A binder for this anti-sigma factor antagonist from Kiloniellaceae faces a surface of mixed chemistry. Aromatic, aliphatic and methionine side chains lie among serine, aspartate, glutamate, arginine and lysine. Covering a nonpolar group frees it from water, which is usually favorable, but covering a polar group has a cost unless a new partner is supplied. The problem is to do both with side chains that fit.

The target sequence is MEYDIGANGSGTVCHLSADLTFNDHEAFRAMLDDAVAQASGEIVLDLSKLEFIDSAGMGMLLVAQERSQSEGWSLAIDKPQGQVQKMLELAKLGQVVTIRS

The starting design, a 90-residue minibinder, is SAADEAYELFKMFIKNAKKAAKIIDKLDKDDEEDIKEARKLEKKLLKLLEDSSEAIDKADKDDDDKEELQELQQEIISKHIKLFVKFVRQ

Predicted complex (target, then binder):
């Protein structure tokens, strides 16, 4: 997984690329820690350039949602594409996490 | 039938998901062979999931099994994801 963090109005946007898989769990946590440190409002995960996600990656998204509720910030997932979009739909993550196209 | 095919793919998914869970339970981040095996199993699991989706889509839309298969598919993937949630929380 590769990422960069930018601002989006009153919140933070994390732009993810490459793959979000089992190996990326520490990097994903570090990314969230950095994003939370920069803003306290909404954190957006921009998945428009993410090419692949596996079950562990989806687990990371669920943990991020749990963390947002516990810490008092909100999470949104933007623009999943291709394989990533298909996986999020099959697992019905949209019932738990806000997913925007 | 397409429904029978989907049930067989679910059985294969569950069997391989148990293998993956055993590897992940003791996985060391520096063990490149175990990491490679875990990734290979996950690719297999995702392919089985895609194939089961195709089989479900081929099922007759008036077939009561189609809705049951869709619900079962969601249960299987959700259970598998929850195993990773426990690991990822660490």
């Amino acid at each position: 997984m590769e990422y960069d963090i930018g601002a989006n109005g009153s919140g933070t946007v994390c732009h993810l690329s490459a793959d979000l898989t089992f190996n990326d769990h520490e990097a994903f946590r570090a990314m969230l820690d950095d994003a939370v440190a920069q803003a306290s409002g909404e954190i957006v995960l921009d998945l428009s350039k993410l090419e692949f996600i596996d079950s562990a990656g989806m687990g990371m998204l669920l943990v991020a949602q749990e963390r947002s509720q516990s810490e008092g910030w909100s999470l949104a997932i933007d623009k999943p594409q291709g394989q990533v979009q298909k996986m999020l739909e099959l697992a019905k993550l949209g019932q738990v996490v806000t997913i925007r196209s | 039938s397409a429904a029978d095919e989907a049930y067989e793919l679910f059985k294969m998914f569950i069997k391989n998901a148990k293998k993956a869970a055993k590897i992940i339970d003791k996985l060391d981040k520096d063990d490149e062979e175990d990491i490679k095996e875990a990734r290979k199993l996950e690719k297999k699991l995702l392919k089985l999931l895609e194939d089961s989706s195709e089989a479900i889509d081929k099922a007759d839309k008036d077939d009561d099994d189609k809705e049951e298969l869709q619900e079962l598919q969601q249960e299987i993937i959700s259970k598998h994801i929850k195993l990773f949630v426990k690991f990822v929380r660490q």

The binder meets the target mainly through its second and third helices. Every structure and every change in binding described here is computed, and none is measured. Each trial makes its replacements in the working design, the binder that has fared best up to that point, and is compared with it.

## Trial 1: positions 35 and 89

We change the binder's Ile35 to Thr and Arg89 to Tyr. Ile35, in helix 2, grazes target Asn23, while Arg89, in helix 3, forms a salt bridge with target Glu66. The variant's affinity is estimated to be lower than that of the working design.

Thr35 reaches target Phe22, and Tyr89 lies against target Met60 and Val63. The salt bridge is gone, as are several contacts elsewhere, and the new packing apparently does not compensate.

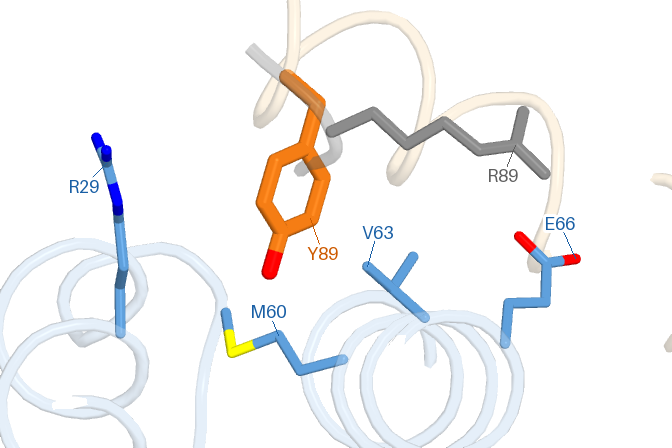
Arg89 to Tyr near target Met60, Val63 and Glu66, with the old side chain in gray, the new in orange and target residues in blue. Each close-up shows one of several predicted models, with close polar atoms joined by dashes; the discussion ignores those that don't recur across predictions.

## Trial 2: positions 81 and 85

In helix 3, we change Ile81 to Gln and Val85 to Ile. Ile81 rests against target Ser55 and Met58, and Val85 against target Gly59, Leu62 and Val63. This variant is predicted to be a weaker binder.

The binder shifts on the target. Gln81 now meets target Leu62 and hydrogen-bonds to the backbone of target Lys92, while Ile85 loses target Gly59. Added polarity at 81 or added bulk at 85 may be displacing the helix.

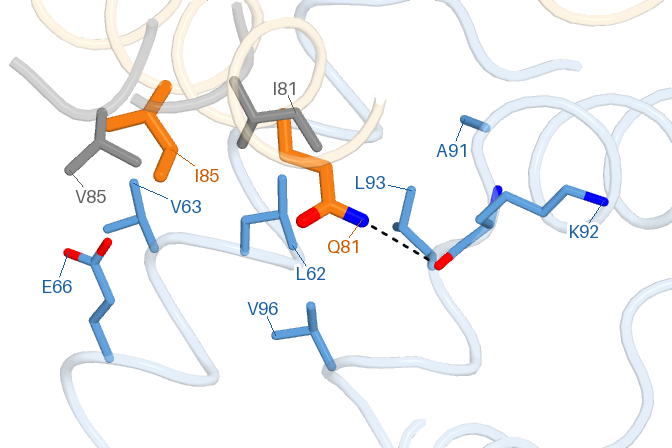
Ile81 to Gln and Val85 to Ile near target Leu62, Val63 and Lys92, with the old binder laid onto the new pose.

## Trial 3: positions 74 and 89

Next come Gln74 to Asn and Arg89 to Tyr. Gln74, in helix 3, touches and hydrogen-bonds to target Lys92, and Arg89 pairs with target Glu66. Modelled binding is judged far worse.

The variant cannot be placed reliably on the target, so there are no new contacts to read. Tyrosine cannot form the salt bridge, and the shorter asparagine may fall short of the lysine.

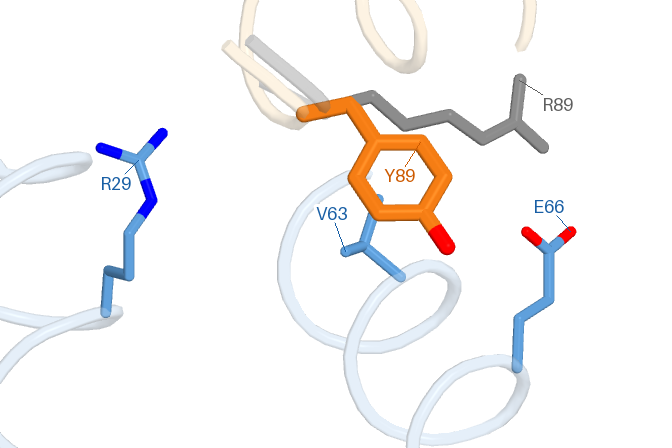
Arg89 to Tyr beside target Arg29, Val63 and Glu66.

## Trial 4: positions 89 and 90

We change Arg89 to Glu and Gln90 to His. Arg89 bridges to target Glu66, and Gln90, the binder's last residue, makes a backbone hydrogen bond with target Arg29. The estimated affinity falls below that of the working design.

Glu89 touches target Val63 but puts a negative charge close to target Glu66, and His90 finds no lasting partner. Repulsion in place of attraction is a likely cause, although the lost hydrogen bond may contribute.

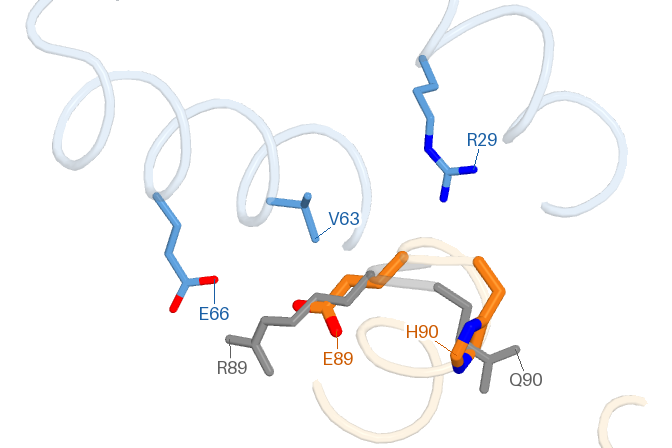
Arg89 to Glu and Gln90 to His near target Arg29, Val63 and Glu66.

## Trial 5: positions 80 and 89

The replacements are His80 to Leu and Arg89 to Lys. His80, in helix 3, hydrogen-bonds to target Ser55, and Arg89 pairs with target Glu66. The variant is predicted to be a much weaker binder.

No dependable arrangement of the complex emerges. Lysine preserves the positive charge, whereas leucine cannot hydrogen-bond through its side chain, so suspicion falls on position 80, though the pair does not isolate it.

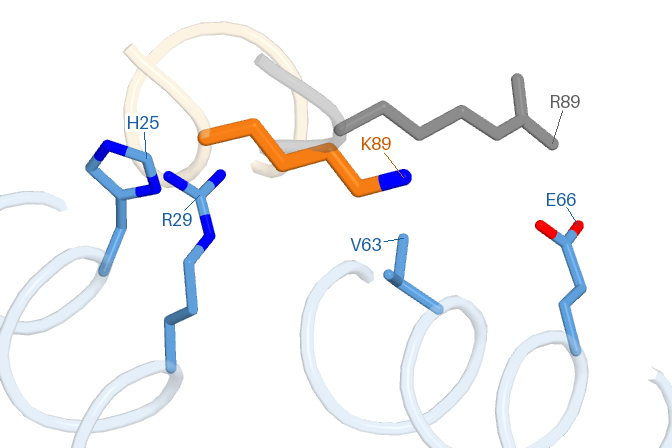
Arg89 to Lys near target Val63 and Glu66, with the variant laid onto the earlier design's pose.

## Trial 6: positions 74 and 88

We change Gln74 to Leu and Val88 to Ile. Gln74 hydrogen-bonds to target Lys92. Val88, late in helix 3, touches target Met60 and Val63 and makes a backbone hydrogen bond with target Arg29. Predicted binding is judged better, and this becomes the working design.

Leu74 gives up the hydrogen bond but lies against target Ala91 and Lys92. Ile88 keeps valine's contacts and adds target His25 and Gly59, and the binder's Lys29 gains a salt bridge with target Glu26. Fuller nonpolar packing probably helps, remembering that much of a lysine side chain is hydrocarbon.

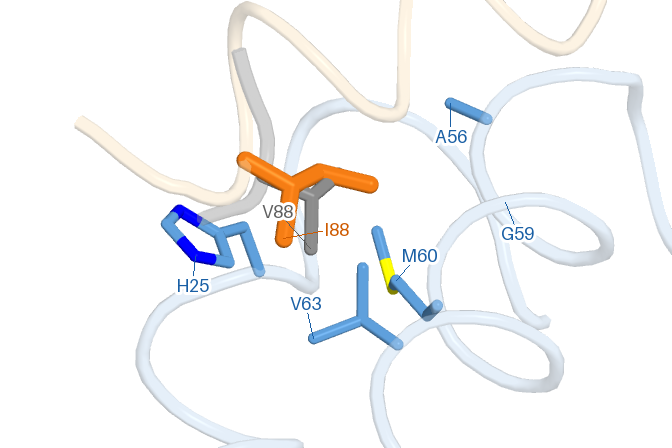
Val88 to Ile among target His25, Gly59, Met60 and Val63.

## Trial 7: positions 50 and 77

We change Glu50 to Arg and Ile77 to Val. Glu50, in helix 2, has no consistent target partner, and Ile77, in helix 3, rests against target Ala91. Affinity is estimated to be far lower than that of the working design.

The binder's position becomes uncertain, so contacts cannot explain the result. Valine may leave a gap over the small alanine, or the charge reversal may be at fault.

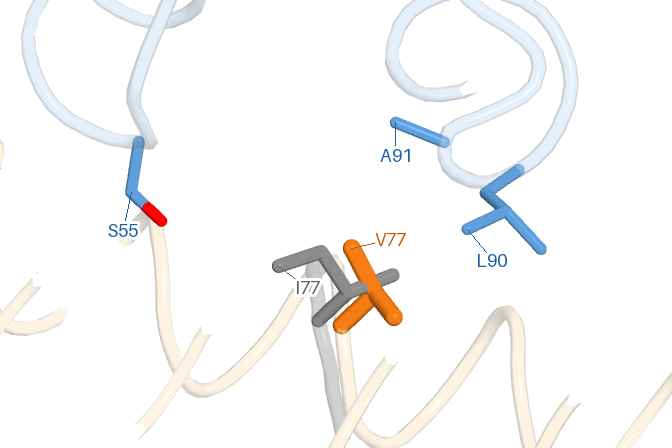
Ile77 to Val near target Leu90 and Ala91, with the variant laid onto the earlier design's pose.

## Trial 8: positions 81 and 88

Now we try Ile81 to Val and Ile88 to Phe. Ile81 covers target Ser55 and Met58, while Ile88 sits among target His25, Gly59, Met60 and Val63. The result is expected to be a much weaker binder.

No trustworthy complex is obtained. Both positions stay nonpolar, which points toward shape: valine may underfill one site, and a rigid ring may crowd the other.

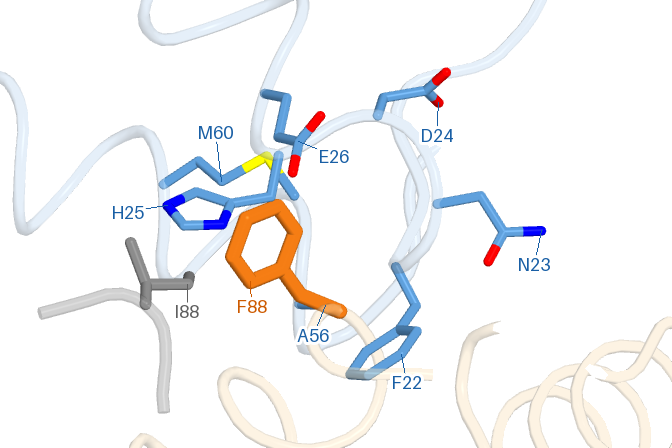
Ile88 to Phe near target His25, Ala56 and Met60, with the variant laid onto the earlier design's pose.

## Trial 9: positions 49 and 84

We change Leu49 to Glu and Phe84 to Trp. Leu49, in helix 2, touches target Leu90, and Phe84, in helix 3, meets target Phe22, Ser55 and Ala56. Computed binding is judged far worse.

Trp84 keeps the same partners, while Glu49 leaves the leucine and hydrogen-bonds to target Ser55. The binder's Lys29 loses its salt bridge and approaches the like charge of target Arg29. A charge in a nonpolar spot, or the larger ring, plausibly disturbs the fit.

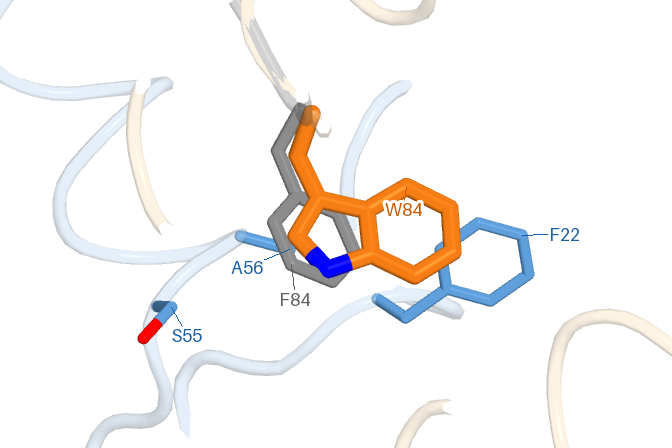
Phe84 to Trp against target Phe22, Ser55 and Ala56.

## Trial 10: positions 46 and 87

The replacements are Leu46 to Lys and Phe87 to Val. Leu46, in helix 2, contacts target Phe52 and Asp54, and Phe87, in helix 3, contacts target Phe22. The estimated affinity is far below that of the working design.

The variant has no convincing placement. Lysine might seem a good partner for the aspartate, but burying its charge beside a phenylalanine could be costly. Valine also offers target Phe22 much less surface.

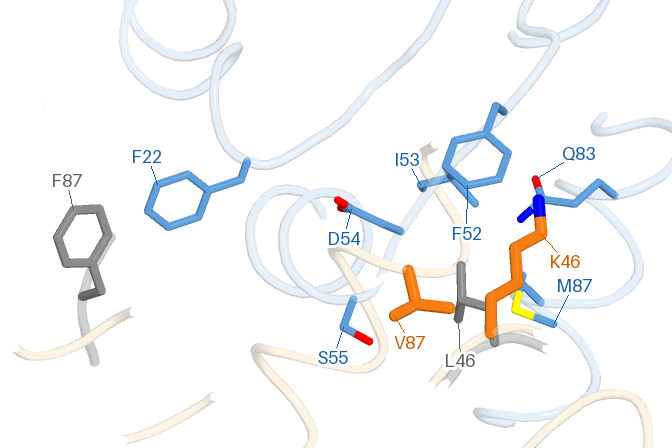
Leu46 to Lys and Phe87 to Val near target Phe22, Phe52 and Asp54, with the variant laid onto the earlier design's pose.

## Trial 11: positions 39 and 73

We change Arg39 to His and Gln73 to Thr. Arg39, in helix 2, only brushes target Asn23, and Gln73, in helix 3, only brushes target Leu90. This variant is predicted to be a weaker binder.

His39 meets target Thr21, and Thr73 has no stable contact. The binder's Lys29 loses its salt bridge, and its Val85 loses target Leu62. These indirect losses may matter, but the local contacts explain little.

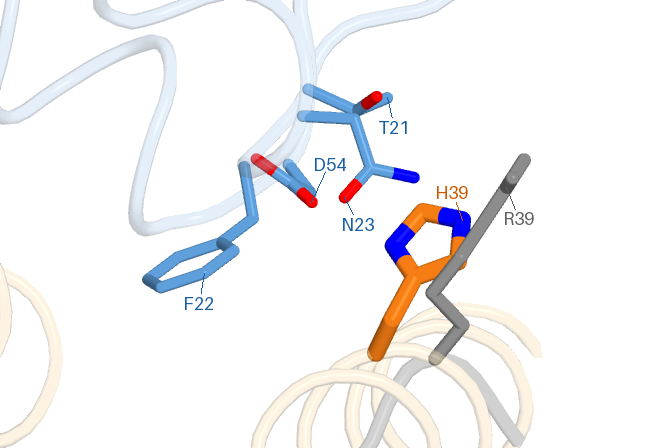
Arg39 to His near target Thr21, Phe22 and Asn23.

## Trial 12: positions 81 and 88

We change Ile81 to Thr and Ile88 to Tyr. Ile81 lies over target Ser55 and Met58, and Ile88 over target His25, Gly59, Met60 and Val63. Modelled binding is judged far worse.

The complex cannot be modelled with confidence. As in trial 8, a smaller residue at 81 accompanies a ring at 88, so we still cannot tell which change does the harm.

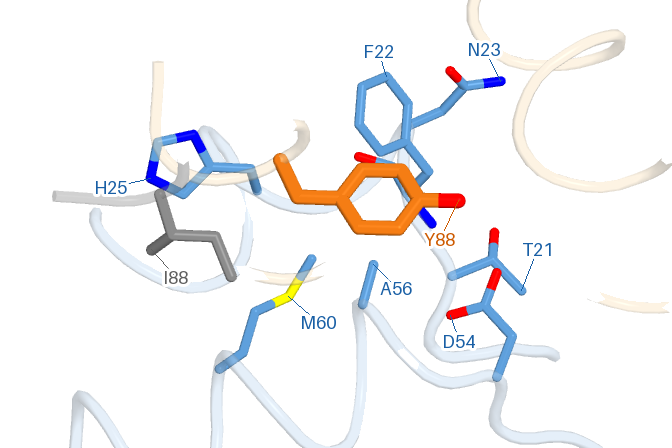
Ile88 to Tyr near target His25, Ala56 and Met60, with the variant laid onto the earlier design's pose.

## Trial 13: positions 39 and 43

In helix 2, we change Arg39 to Leu and Lys43 to Arg. Arg39 grazes target Asn23, and Lys43 has no regular target partner. Affinity is estimated to be higher, and both replacements enter the working design.

Leu39 lightly contacts target Thr21, Phe22, Asn23 and Asp54, while Arg43 lies against target Phe52. Arginine's flat, charged end suits an aromatic neighbor, and leucine may suit the edge of target Phe22. Either could account for the gain.

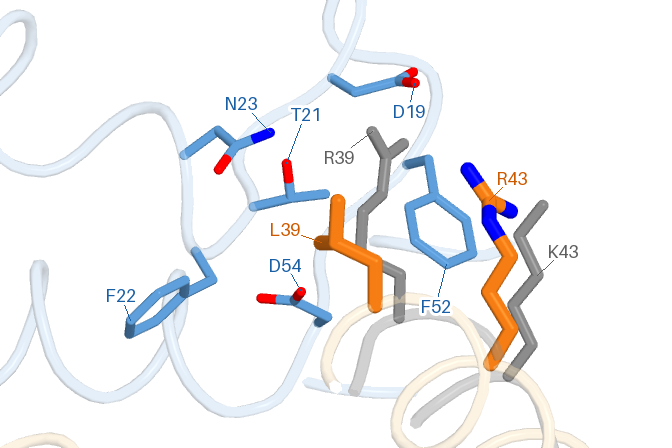
Arg39 to Leu and Lys43 to Arg near target Phe22, Asn23 and Phe52.

## Trial 14: position 46

Here the only replacement is Leu46 to Met. Leu46 touches target Phe52 and Asp54. The variant is predicted to be a stronger binder and becomes the working design.

Met46 keeps both contacts and also reaches target Ser55 and Met87. The binder's Ala38 and Leu39 settle against target Phe22. This gain belongs to one replacement, and the likely reason is that methionine's long, flexible chain fills an uneven surface without bringing the charge that lysine does.

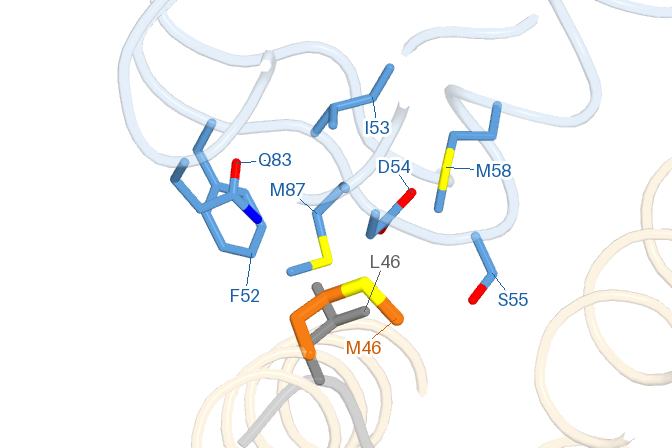
Leu46 to Met among target Phe52, Asp54, Ser55 and Met87.

## Trial 15: positions 74 and 84

We change Leu74 to Ile and Phe84 to Leu. Leu74 contacts target Ala91 and Lys92, and Phe84 contacts target Phe22, Ser55 and Ala56. Predicted binding is judged about equivalent, so the working design is unchanged.

Ile74 keeps only the lysine, and Leu84 loses target Phe22, as does the binder's Phe87. Both positions appear to tolerate another nonpolar side chain, though the contacts do not explain why these losses cost so little.

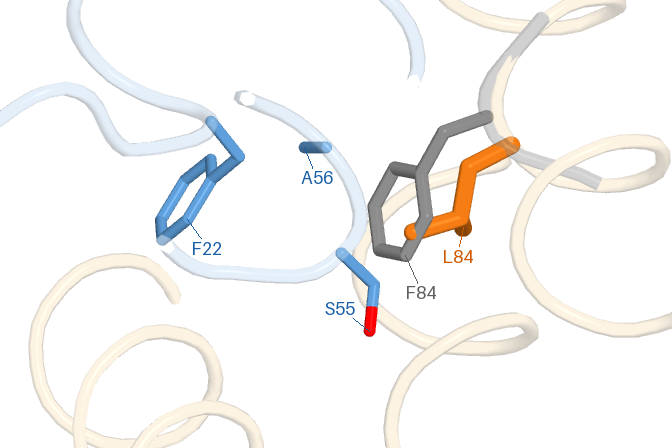
Phe84 to Leu beside target Phe22, Ser55 and Ala56.

## Trial 16: positions 38 and 89

We change Ala38 to Ile and Arg89 to Lys. Ala38, in helix 2, touches target Phe22, and Arg89 bridges to target Glu66. The estimated affinity is higher than that of the working design, and both replacements are kept.

Ile38 offers the phenylalanine a larger nonpolar surface. Lys89 retains the salt bridge and adds contact with target Val63. Either may help, and lysine's acceptability here strengthens the suspicion against His80 to Leu in trial 5.

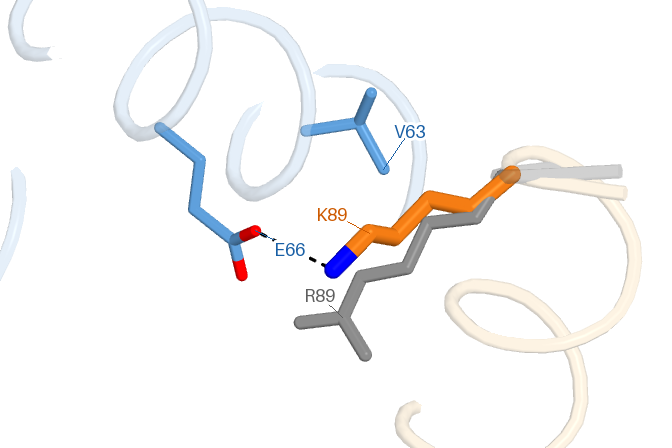
Arg89 to Lys beside target Val63 and Glu66.

## What the target wants

The best design overall comes from trial 16. It carries Ile38, Leu39, Arg43, Met46, Leu74, Ile88 and Lys89, has a confidently modelled interface, and is predicted to bind far better than the starting design.

Its sequence is SAADEAYELFKMFIKNAKKAAKIIDKLDKDDEEDIKEILKLERKLMKLLEDSSEAIDKADKDDDDKEELQELQLEIISKHIKLFVKFIKQ

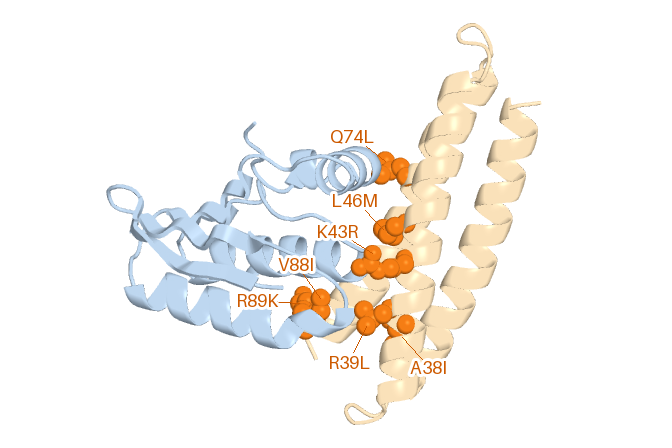
The whole final complex, with the target in pale blue, the binder in pale orange and side chains that differ from the start as orange spheres.

The predictions favor closely fitted nonpolar side chains. Target Phe22 is surrounded by the binder's Leu27, Ile35, Ile38, Leu39, Phe84 and Phe87. The best isolated evidence supports methionine at binder position 46, spanning target Phe52 to Met87. Along helix 3, the predictions favor aliphatic residues: leucine or isoleucine at 74 by target Lys92, Ile77 over target Ala91, Ile81 over target Met58, and Val85 and Ile88 around target Gly59 and Val63.

Polar groups are favored where they have partners. The binder's Glu42 hydrogen-bonds to target Ser55 despite the nearby target Asp54, Arg43 pairs with target Asp19 in the final model, and a positive residue at 89 faces target Glu66.

The predictions discourage charges at binder positions 46 and 49, smaller or polar residues at 81, rings at 88, tryptophan at 84, leucine at 80 and loss of the positive charge at 89. Each warning comes from paired replacements and is therefore provisional.